# Sequence changes in a minibinder against a bacterial globin-sensor protein

The target is a bacterial globin-sensor domain-containing protein, possibly represented here by a single domain. Its site is mostly helical, combining aliphatic and aromatic side chains with charged residues and adjoining loops.

Target sequence: MGQDIFAQLVRGISIGKLKTYQIYEGFKVRAHLHKVNTEILRKAVPRFWARLEEGDEDFAKDLAQAVLVSHLDMITAVLDFLGIPHENGFFAKDMDAKPYFTEGWESRVIEKFRSVYPEALLLFYINHLRWEVLGATEAYVSVSPGPA

Starting three-helix binder: ESLEELWERAMRLARRARRRYEENPDASDEIVLQVVIVIILMMQLKRAIRRGDEKRARAIAEFLISTSRQLIELFEEIEEEQ

The two are predicted to dock like this:
Amino acid sequence: MGQDIFAQLVRGISIGKLKTYQIYEGFKVRAHLHKVNTEILRKAVPRFWARLEEGDEDFAKDLAQAVLVSHLDMITAVLDFLGIPHENGFFAKDMDAKPYFTEGWESRVIEKFRSVYPEALLLFYINHLRWEVLGATEAYVSVSPGPA
Amino acid sequence: ESLEELWERAMRLARRARRRYEENPDASDEIVLQVVIVIILMMQLKRAIRRGDEKRARAIAEFLISTSRQLIELFEEIEEEQ
């Protein structure tokens, strides 16, 4: 019966805010839970740099949400691989997902999907899960087996 | 490593990655997305520092360094294949 509040927040990205940021064309209403238009984003990158210099905290949050929402295919694939119950990439409000994140889950996700999705995107989602679901205060970074 | 040293290293690498992107007008879709992620991480890092959240700032900085290095390596691979 109840709707997933997290899913509502992600799906409820404000069209007005996206237009204000001039990224609406890259994440349009038609792209709300779907695809990024990379050509439009390529042209928007200079404006993202300018907003970085302005320090707009709401923009950073909204852009991060737009990146994640536009990659629900990756999100669902990762959650399916981990065996975590979800509704199209979103957890139920009261679900405790923590037991599903068994030791080594981050490296297993990277190993499984690095040939399918950019590693930086995978790490971005992994850290989203660590911070927002698991309550971690540290990031996971891919440790290159380079010089110790 | 102090937070200030880590911040400086992260920002230096991120600005290098930005410069390489600006020099490659035909960057792939993957690279464009990674640049957007770099921008997000830089903003998140600034927020963590402003809020005094040192643990979060260190984590974001290390992630930003890793992401920026990956992006620079992608540009180097493209140049080697040409």

All structures and binding outcomes described here come from computational prediction, not measurement. Each trial modifies the running best, initially the starting binder, and its changes carry forward only where stated. Residues belong to the binder unless marked as the target's.

## Trial 1: p.Asp29Glu + p.Val38Ala + p.Phe63Ile

This variant's predicted affinity for the target decreases. In helix 2, Glu29 hydrogen-bonds to target Thr38 but loses the salt bridge to target Arg42, and Ala38 gives up a marginal contact with target Trp49. In helix 3, Ile63 lacks the phenylalanine's packing against target Leu123 and Phe124. Any of these losses may contribute.

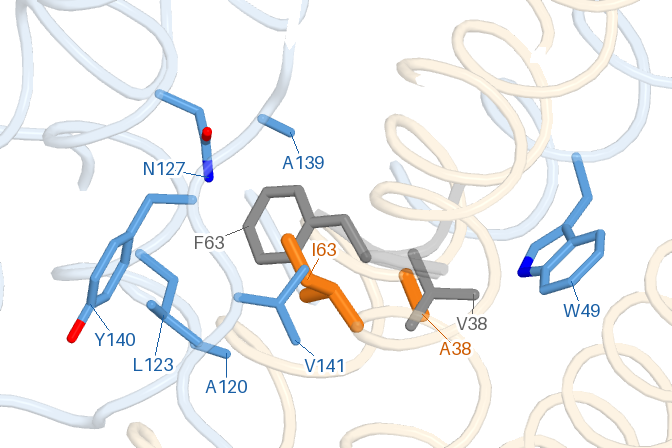
The p.Phe63Ile + p.Val38Ala changes, with old side chains in gray, new ones in orange, and target residues including Trp49, Leu123 and Asn127 in blue. In every panel, a dashed line is a polar contact in that particular model; the text goes by what most predictions agree on, which may be fewer bonds.

## Trial 2: p.Arg18Val + p.Gln34Lys

These changes make predicted binding much weaker. Arg18 in helix 1 lies against target Trp49, whereas the shorter valine has no stable partner. Lys34 still meets target Ala120, but Met42 also leaves target Trp49, suggesting poorer coverage of that ring.

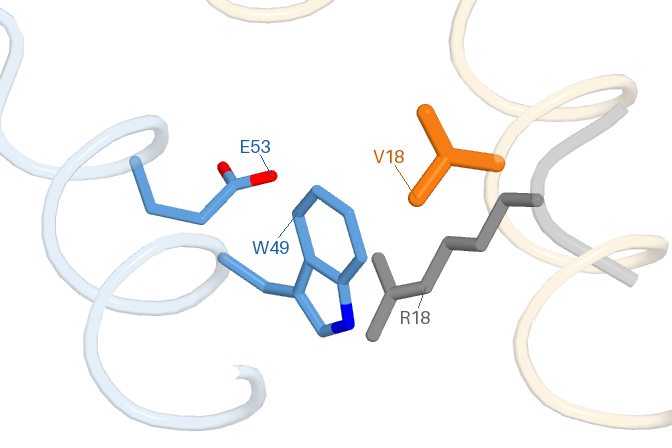
The p.Arg18Val change with target Trp49 and Glu53.

## Trial 3: p.Leu33Tyr + p.Lys55His

Versus the running best, this variant is predicted to be the weaker binder. Tyr33 trades the leucine's contact with target Leu121 for target Thr38, Leu41, Ser70 and His71, while His55 rests on target Thr137 and Glu138. Ile37 loses target Ala120, so the bulkier ring may disturb the seating of helix 2.

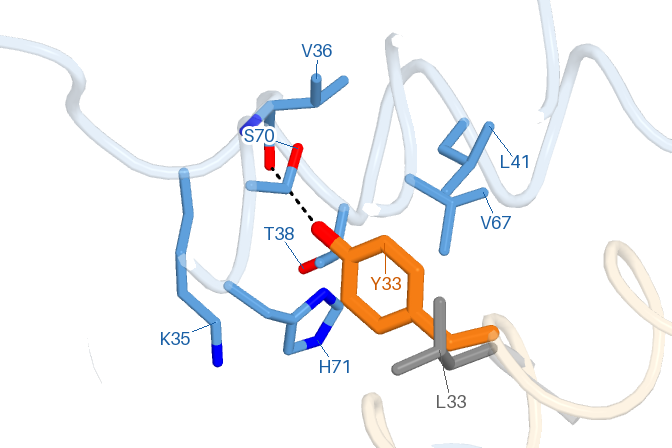
The p.Leu33Tyr change with target Thr38, Leu41, Ser70 and His71.

## Trial 4: p.Gln34Pro + p.Arg56Glu

Following these changes, computed affinity falls below that of the running best. Pro34 and Glu56 retain their respective partners, target Ala120 and Trp131, so the contacts do not explain the result. Proline, lacking a backbone amide hydrogen, may destabilize helix 2.

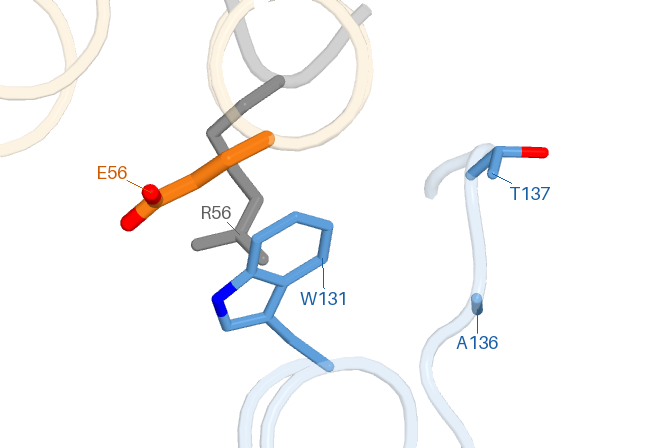
The p.Arg56Glu change with target Trp131, Ala136 and Thr137.

## Trial 5: p.Val36Arg + p.Ile60Val + p.Ser66His

The variant's modelled affinity decreases. Val36 sits against target Phe48 and Leu63, whereas Arg36 reaches target Leu9, probably carrying a charge into nonpolar surroundings. Val60 and His66 keep the existing helix 3 contacts with target Trp131 and Val141.

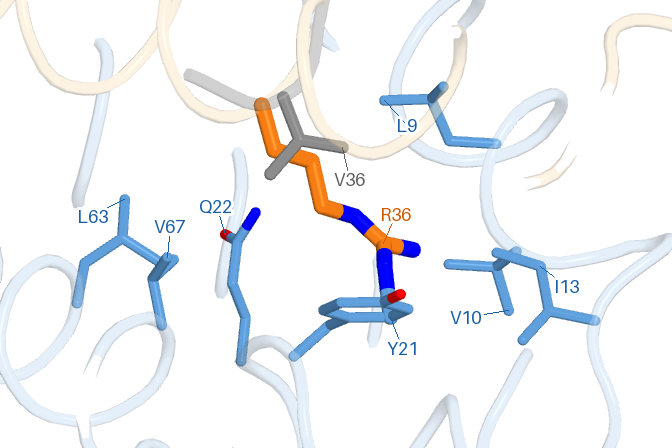
The p.Val36Arg change with target Leu9, Leu63 and Val67.

## Trial 6: p.Val35Leu + p.Met42Tyr

This pair leaves predicted binding about the same. Leu35 shifts from target Val45 to target Trp49, while Tyr42 leaves target Trp49 and Leu52 for target Glu53. One helix 2 position may compensate for the other at the tryptophan.

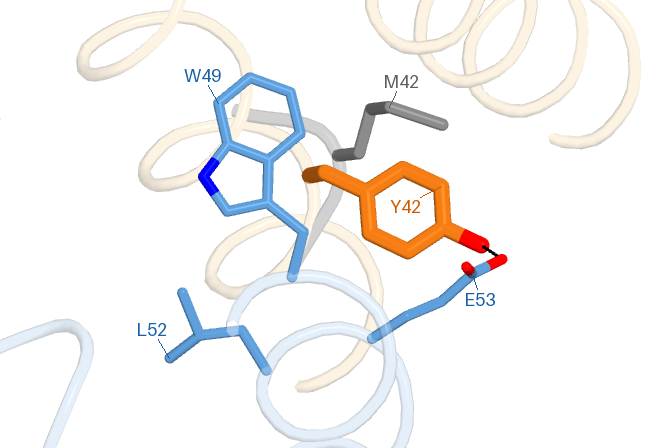
The p.Met42Tyr change with target Trp49, Leu52 and Glu53.

## Trial 7: p.Arg18Val + p.Arg56Phe + p.Phe63Ile

Against the running best, this variant is expected to bind more weakly. Val18 and Phe56 maintain contact with target Trp49 and Trp131, respectively. Ile63 turns to target Trp131 and Ala139, again missing target Leu123 and Phe124, which a β-branched side chain may reach poorly.

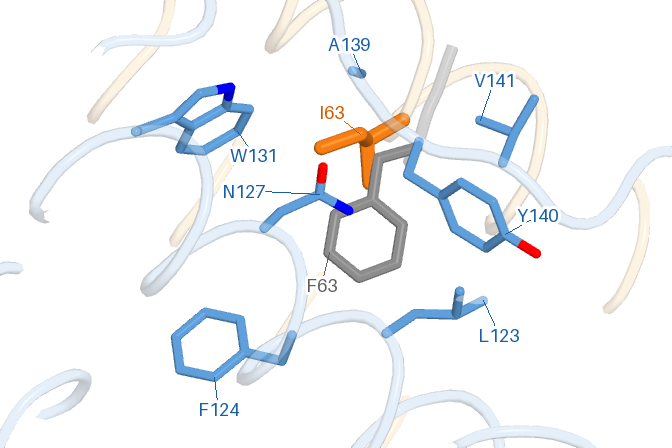
The p.Phe63Ile change with target Leu123, Phe124, Trp131 and Ala139.

## Trial 8: p.Arg18Lys + p.Ser66Tyr

Predicted affinity increases after these changes, and both carry forward. Lys18 preserves the contact with target Trp49. Where Ser66 meets only target Val141, Tyr66 also covers target Leu123 and hydrogen-bonds to target Glu119. A ring tipped with a hydroxyl plausibly suits this mixed surface, although its effect is not isolated.

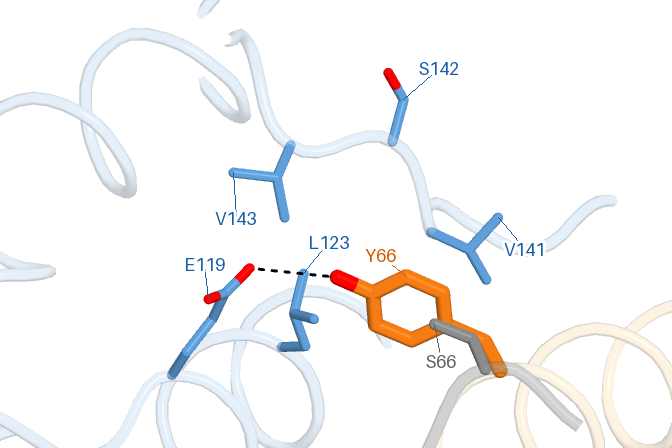
The p.Ser66Tyr change with target Glu119, Leu123 and Val141.

## Trial 9: p.Ile39Ala + p.Ile60Leu + p.Glu62Gln

This variant's computed affinity drops sharply. Ala39 still touches target Trp49, and Gln62 gains a hydrogen bond to the backbone of target Ala139. Leu60, however, loses the isoleucine's contact with target Trp131, suggesting that shape matters here as well as hydrophobicity.

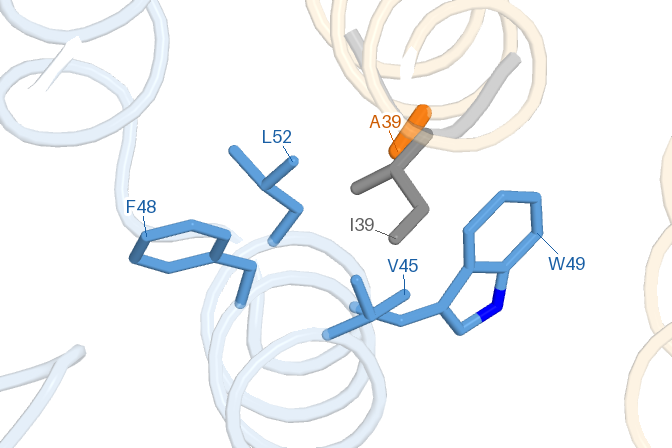
The p.Ile39Ala change with target Phe48, Trp49 and Leu52.

## Trial 10: p.Tyr21Arg + p.Pro25Asn + p.Asp29Ser

Together these changes make modelled binding weaker. Arg21 loses the tyrosine's packing against target Val45, Ser29 loses a faint contact with target Arg42, and loop position 25 remains unengaged. The binder shifts on the target, perhaps because this end is less well anchored.

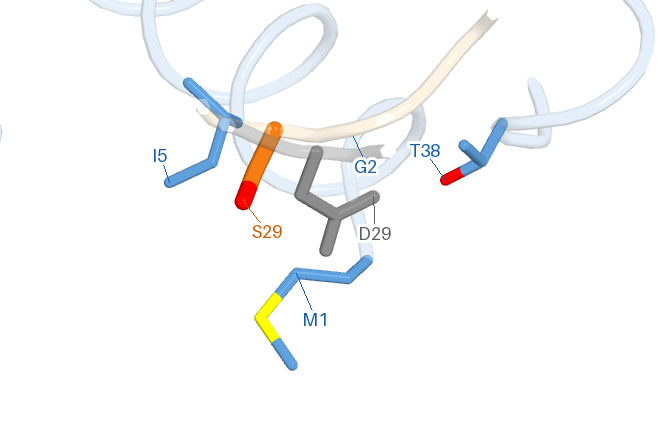
The p.Asp29Ser change with target Gly2, Ile5 and Thr38.

## Trial 11: p.Val32Leu + p.Met43Ala + p.Thr67Ile

Versus the running best, this variant is predicted to be the stronger binder, and it carries forward. Leu32 lies against target Thr38 and Arg42, where valine only grazes the arginine, and Ile67 newly reaches target Ala120. This added packing may outweigh the trimming of Met43, which exchanges target Leu52, Phe59 and Ala60 for target Glu57.

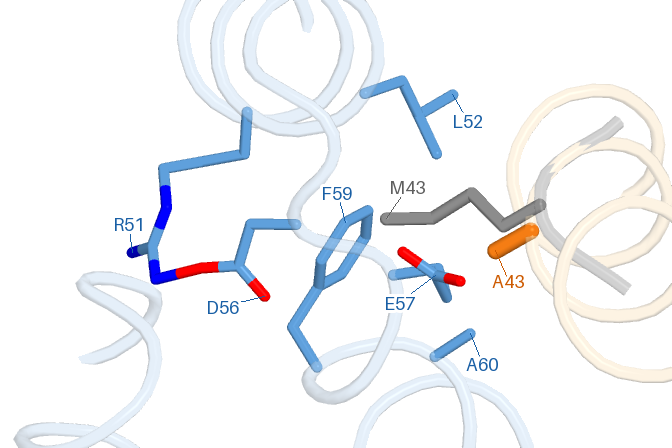
The p.Met43Ala change with target Leu52, Glu57, Phe59 and Ala60.

## Trial 12: p.Ile39Ala + p.Phe63Leu + p.Gln70Tyr

With the running best as reference, computed affinity increases, and all three changes are kept. Leu63 retains target Leu123 and Asn127, and Tyr70 adds contact with target Glu119. Ala39 gives up target Val45, Phe48 and Phe59 but sits against target Trp49 and Leu52. Gln34 gains a hydrogen bond to the backbone of target Ala120, so the smaller side chains may let the helices settle differently. The presence of Ala39 here suggests that trial 9 reflects its accompanying changes or its different background.

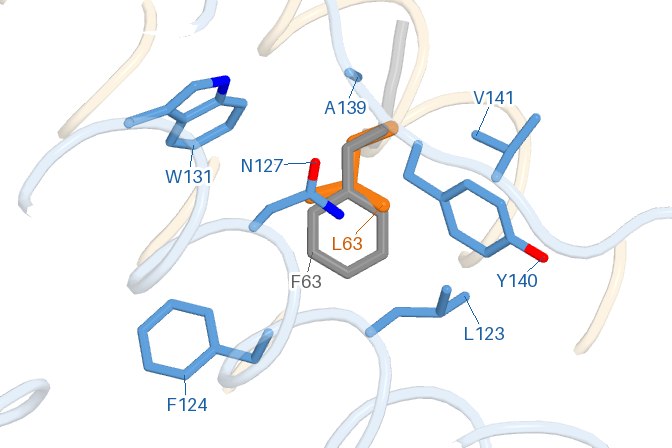
The p.Phe63Leu change with target Leu123, Phe124 and Asn127.

## Trial 13: p.Leu33Arg + p.Glu62Ser + p.Tyr66Glu

The variant's predicted affinity decreases greatly. Arg33 keeps target His71 but loses the nonpolar target Val67 and Leu121. Glu66 replaces a hydrogen bond to target Glu119 with likely charge repulsion, while position 62 stays marginal. Both new charges appear ill suited to their surroundings.

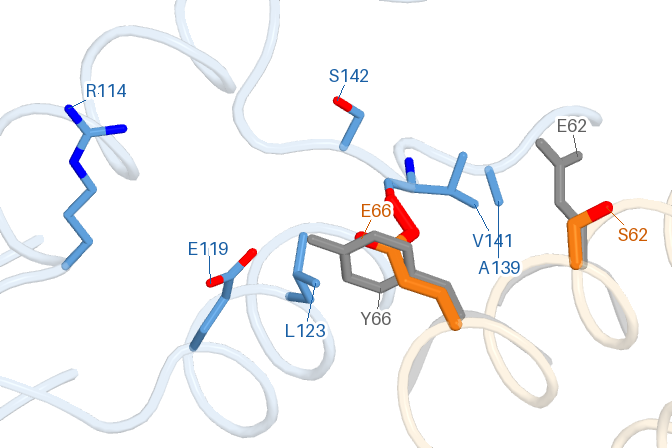
The p.Tyr66Glu + p.Glu62Ser changes with target Glu119, Leu123 and Val141.

## Trial 14: p.Lys18Phe + p.Ile37Trp + p.Leu63His

These changes make expected binding far weaker. The complex cannot be modelled reliably, so the new contacts are unknown. In the running best, Lys18 meets target Trp49, Ile37 fits against target Ala120, Leu121 and Phe124, and Leu63 covers target Leu123. Tryptophan may be too bulky and histidine too polar for this patch.

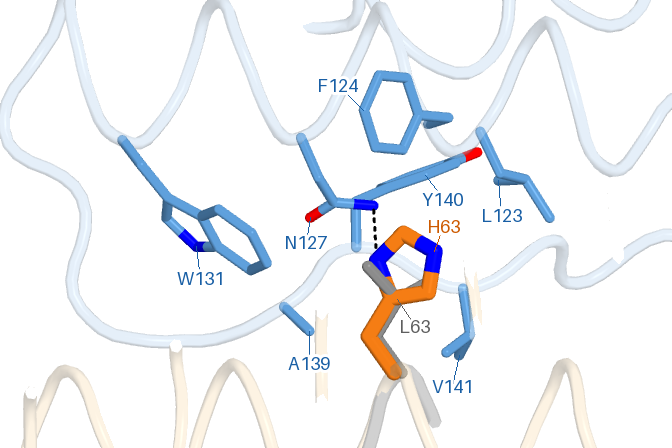
The p.Leu63His change with target Leu123, Phe124 and Asn127.

## Trial 15: p.Tyr21Gln + p.Gln34Ile + p.Arg56Ser

Compared with the running best, this variant is modelled as the weaker binder. Gln21 loses the hydrogen bond to target Arg42, and the Ile34 side chain cannot bond to the backbone of target Ala120. Ser56 falls short of target Trp131 and Glu132. The cost of each loss cannot be separated.

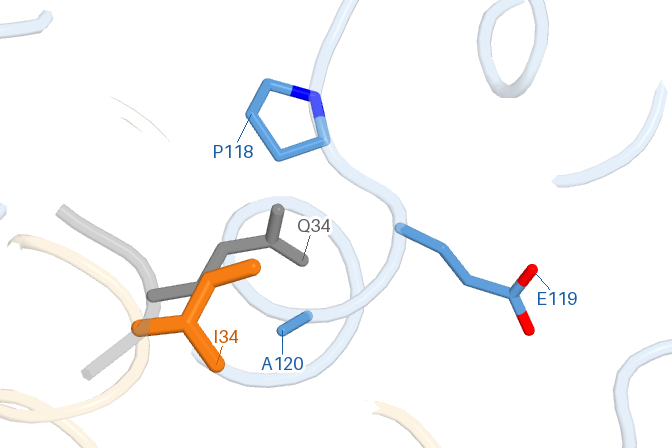
The p.Gln34Ile change with target Pro118, Glu119 and Ala120.

## Trial 16: p.Arg15Glu + p.Asp29Glu + p.Arg56His

Following these changes, predicted affinity decreases. Glu15 puts a like charge beside target Glu53 in place of a salt bridge. Glu29 loses the aspartate's bonds to target Thr38 and Arg42, suggesting that length matters even when charge is conserved. His56 keeps target Trp131 but not target Glu132.

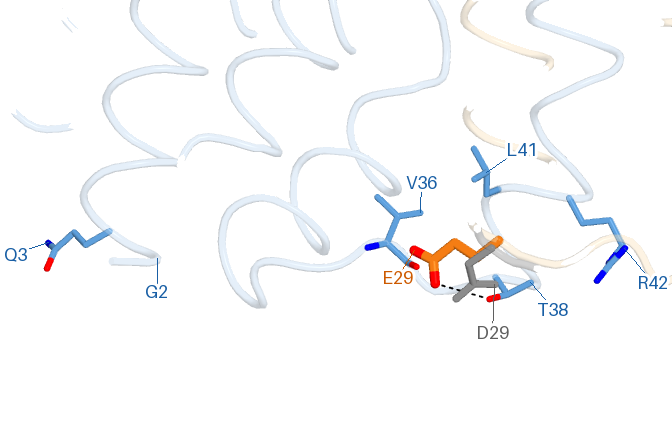
The p.Asp29Glu change with target Thr38, Leu41 and Arg42.

## Trial 17: p.Met11Leu + p.Arg15Glu + p.Met42Thr

This variant's computed affinity declines. Position 11 stays outside the interface, and Lys18 takes over the salt bridge to target Glu53 from position 15. Lys18, Val38 and Thr42 all lose contact with target Trp49, so uncovering that ring is a plausible cause.

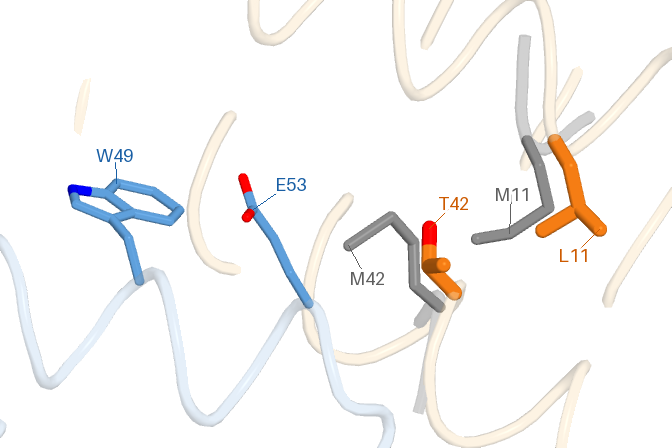
The p.Met42Thr + p.Met11Leu changes with target Trp49 and Glu53.

## Trial 18: p.Lys55Arg + p.Arg56Gln

This pair makes predicted binding essentially no different. Contacts from positions 55 and 56 to target Thr137 and Trp131 become faint, and the salt bridge to target Glu132 disappears. That bridge therefore seems dispensable.

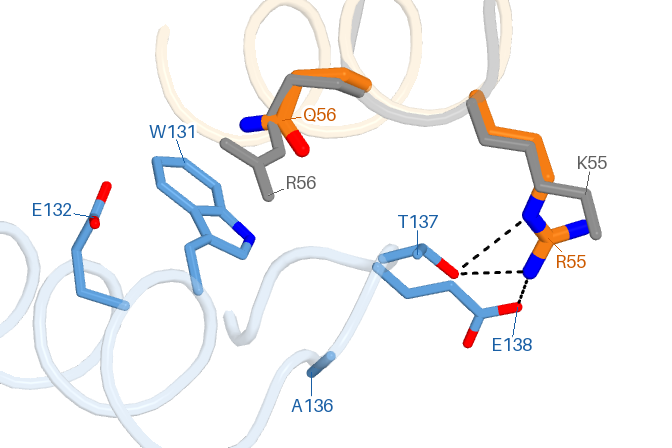
The p.Arg56Gln + p.Lys55Arg changes with target Trp131, Glu132 and Thr137.

## Trial 19: p.Gln44Asn + p.Arg50Tyr + p.Leu63Arg

Versus the running best, this variant is predicted to bind far more weakly. Its placement is too uncertain to assign contacts. Gln44 makes little contact beforehand, but replacing Arg50 removes the charge that pairs with target Glu57, and Arg63 may force a charge against target Leu123.

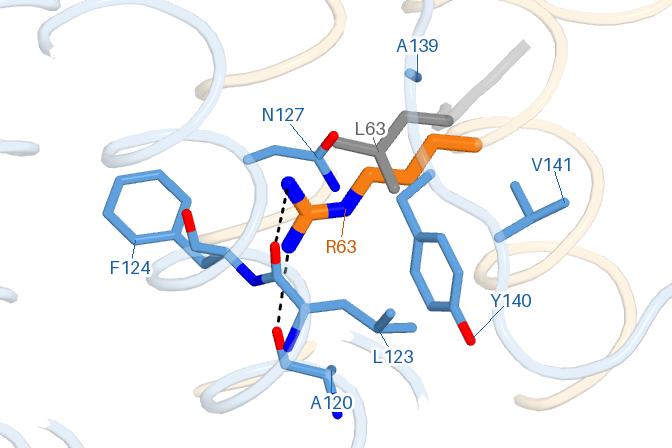
The p.Leu63Arg change with target Leu123, Phe124 and Asn127.

## The resulting design and the target's preferences

The best design overall comes from trial 12 and is predicted to bind far better than the start, with a confidently modelled interface. It carries p.Arg18Lys + p.Val32Leu + p.Ile39Ala + p.Met43Ala + p.Phe63Leu + p.Ser66Tyr + p.Thr67Ile + p.Gln70Tyr.

Final sequence: ESLEELWERAMRLARRAKRRYEENPDASDEILLQVVIVAILMAQLKRAIRRGDEKRARAIAELLIYISRYLIELFEEIEEEQ

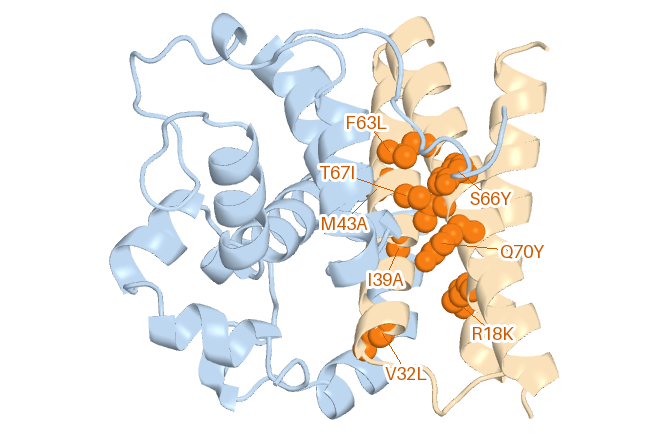
The final complex, with the target in pale blue, the binder in pale orange, and side chains that differ from the start as orange spheres.

Because every trial combines changes, preferences at single positions are inferences. The predictions favor an aliphatic face on helix 2, with Leu32, Leu33, Val36, Ile37 and Ile40 covering target Leu41, Leu63, Val67, Leu121 and Phe124, and with alanine accommodated at 39 and 43. They also favor keeping target Trp49 covered by long side chains such as Lys18 and Met42. On helix 3, they favor Ile60 against target Trp131, Leu63 against target Leu123, Ile67 against target Ala120, and tyrosines at 66 and 70 beside target Glu119.

Around this core, the predictions favor matched polar partners: Arg15 for target Glu53, Tyr21 and Asp29 for target Arg42, Gln34 for the backbone of target Ala120, and Arg50 for target Glu57. They disfavor charge at 33, 36 or 63, large rings at 33 or 37, isoleucine or histidine at 63, proline within helix 2, and acidic residues at 15 or 66, where the target presents its own glutamates.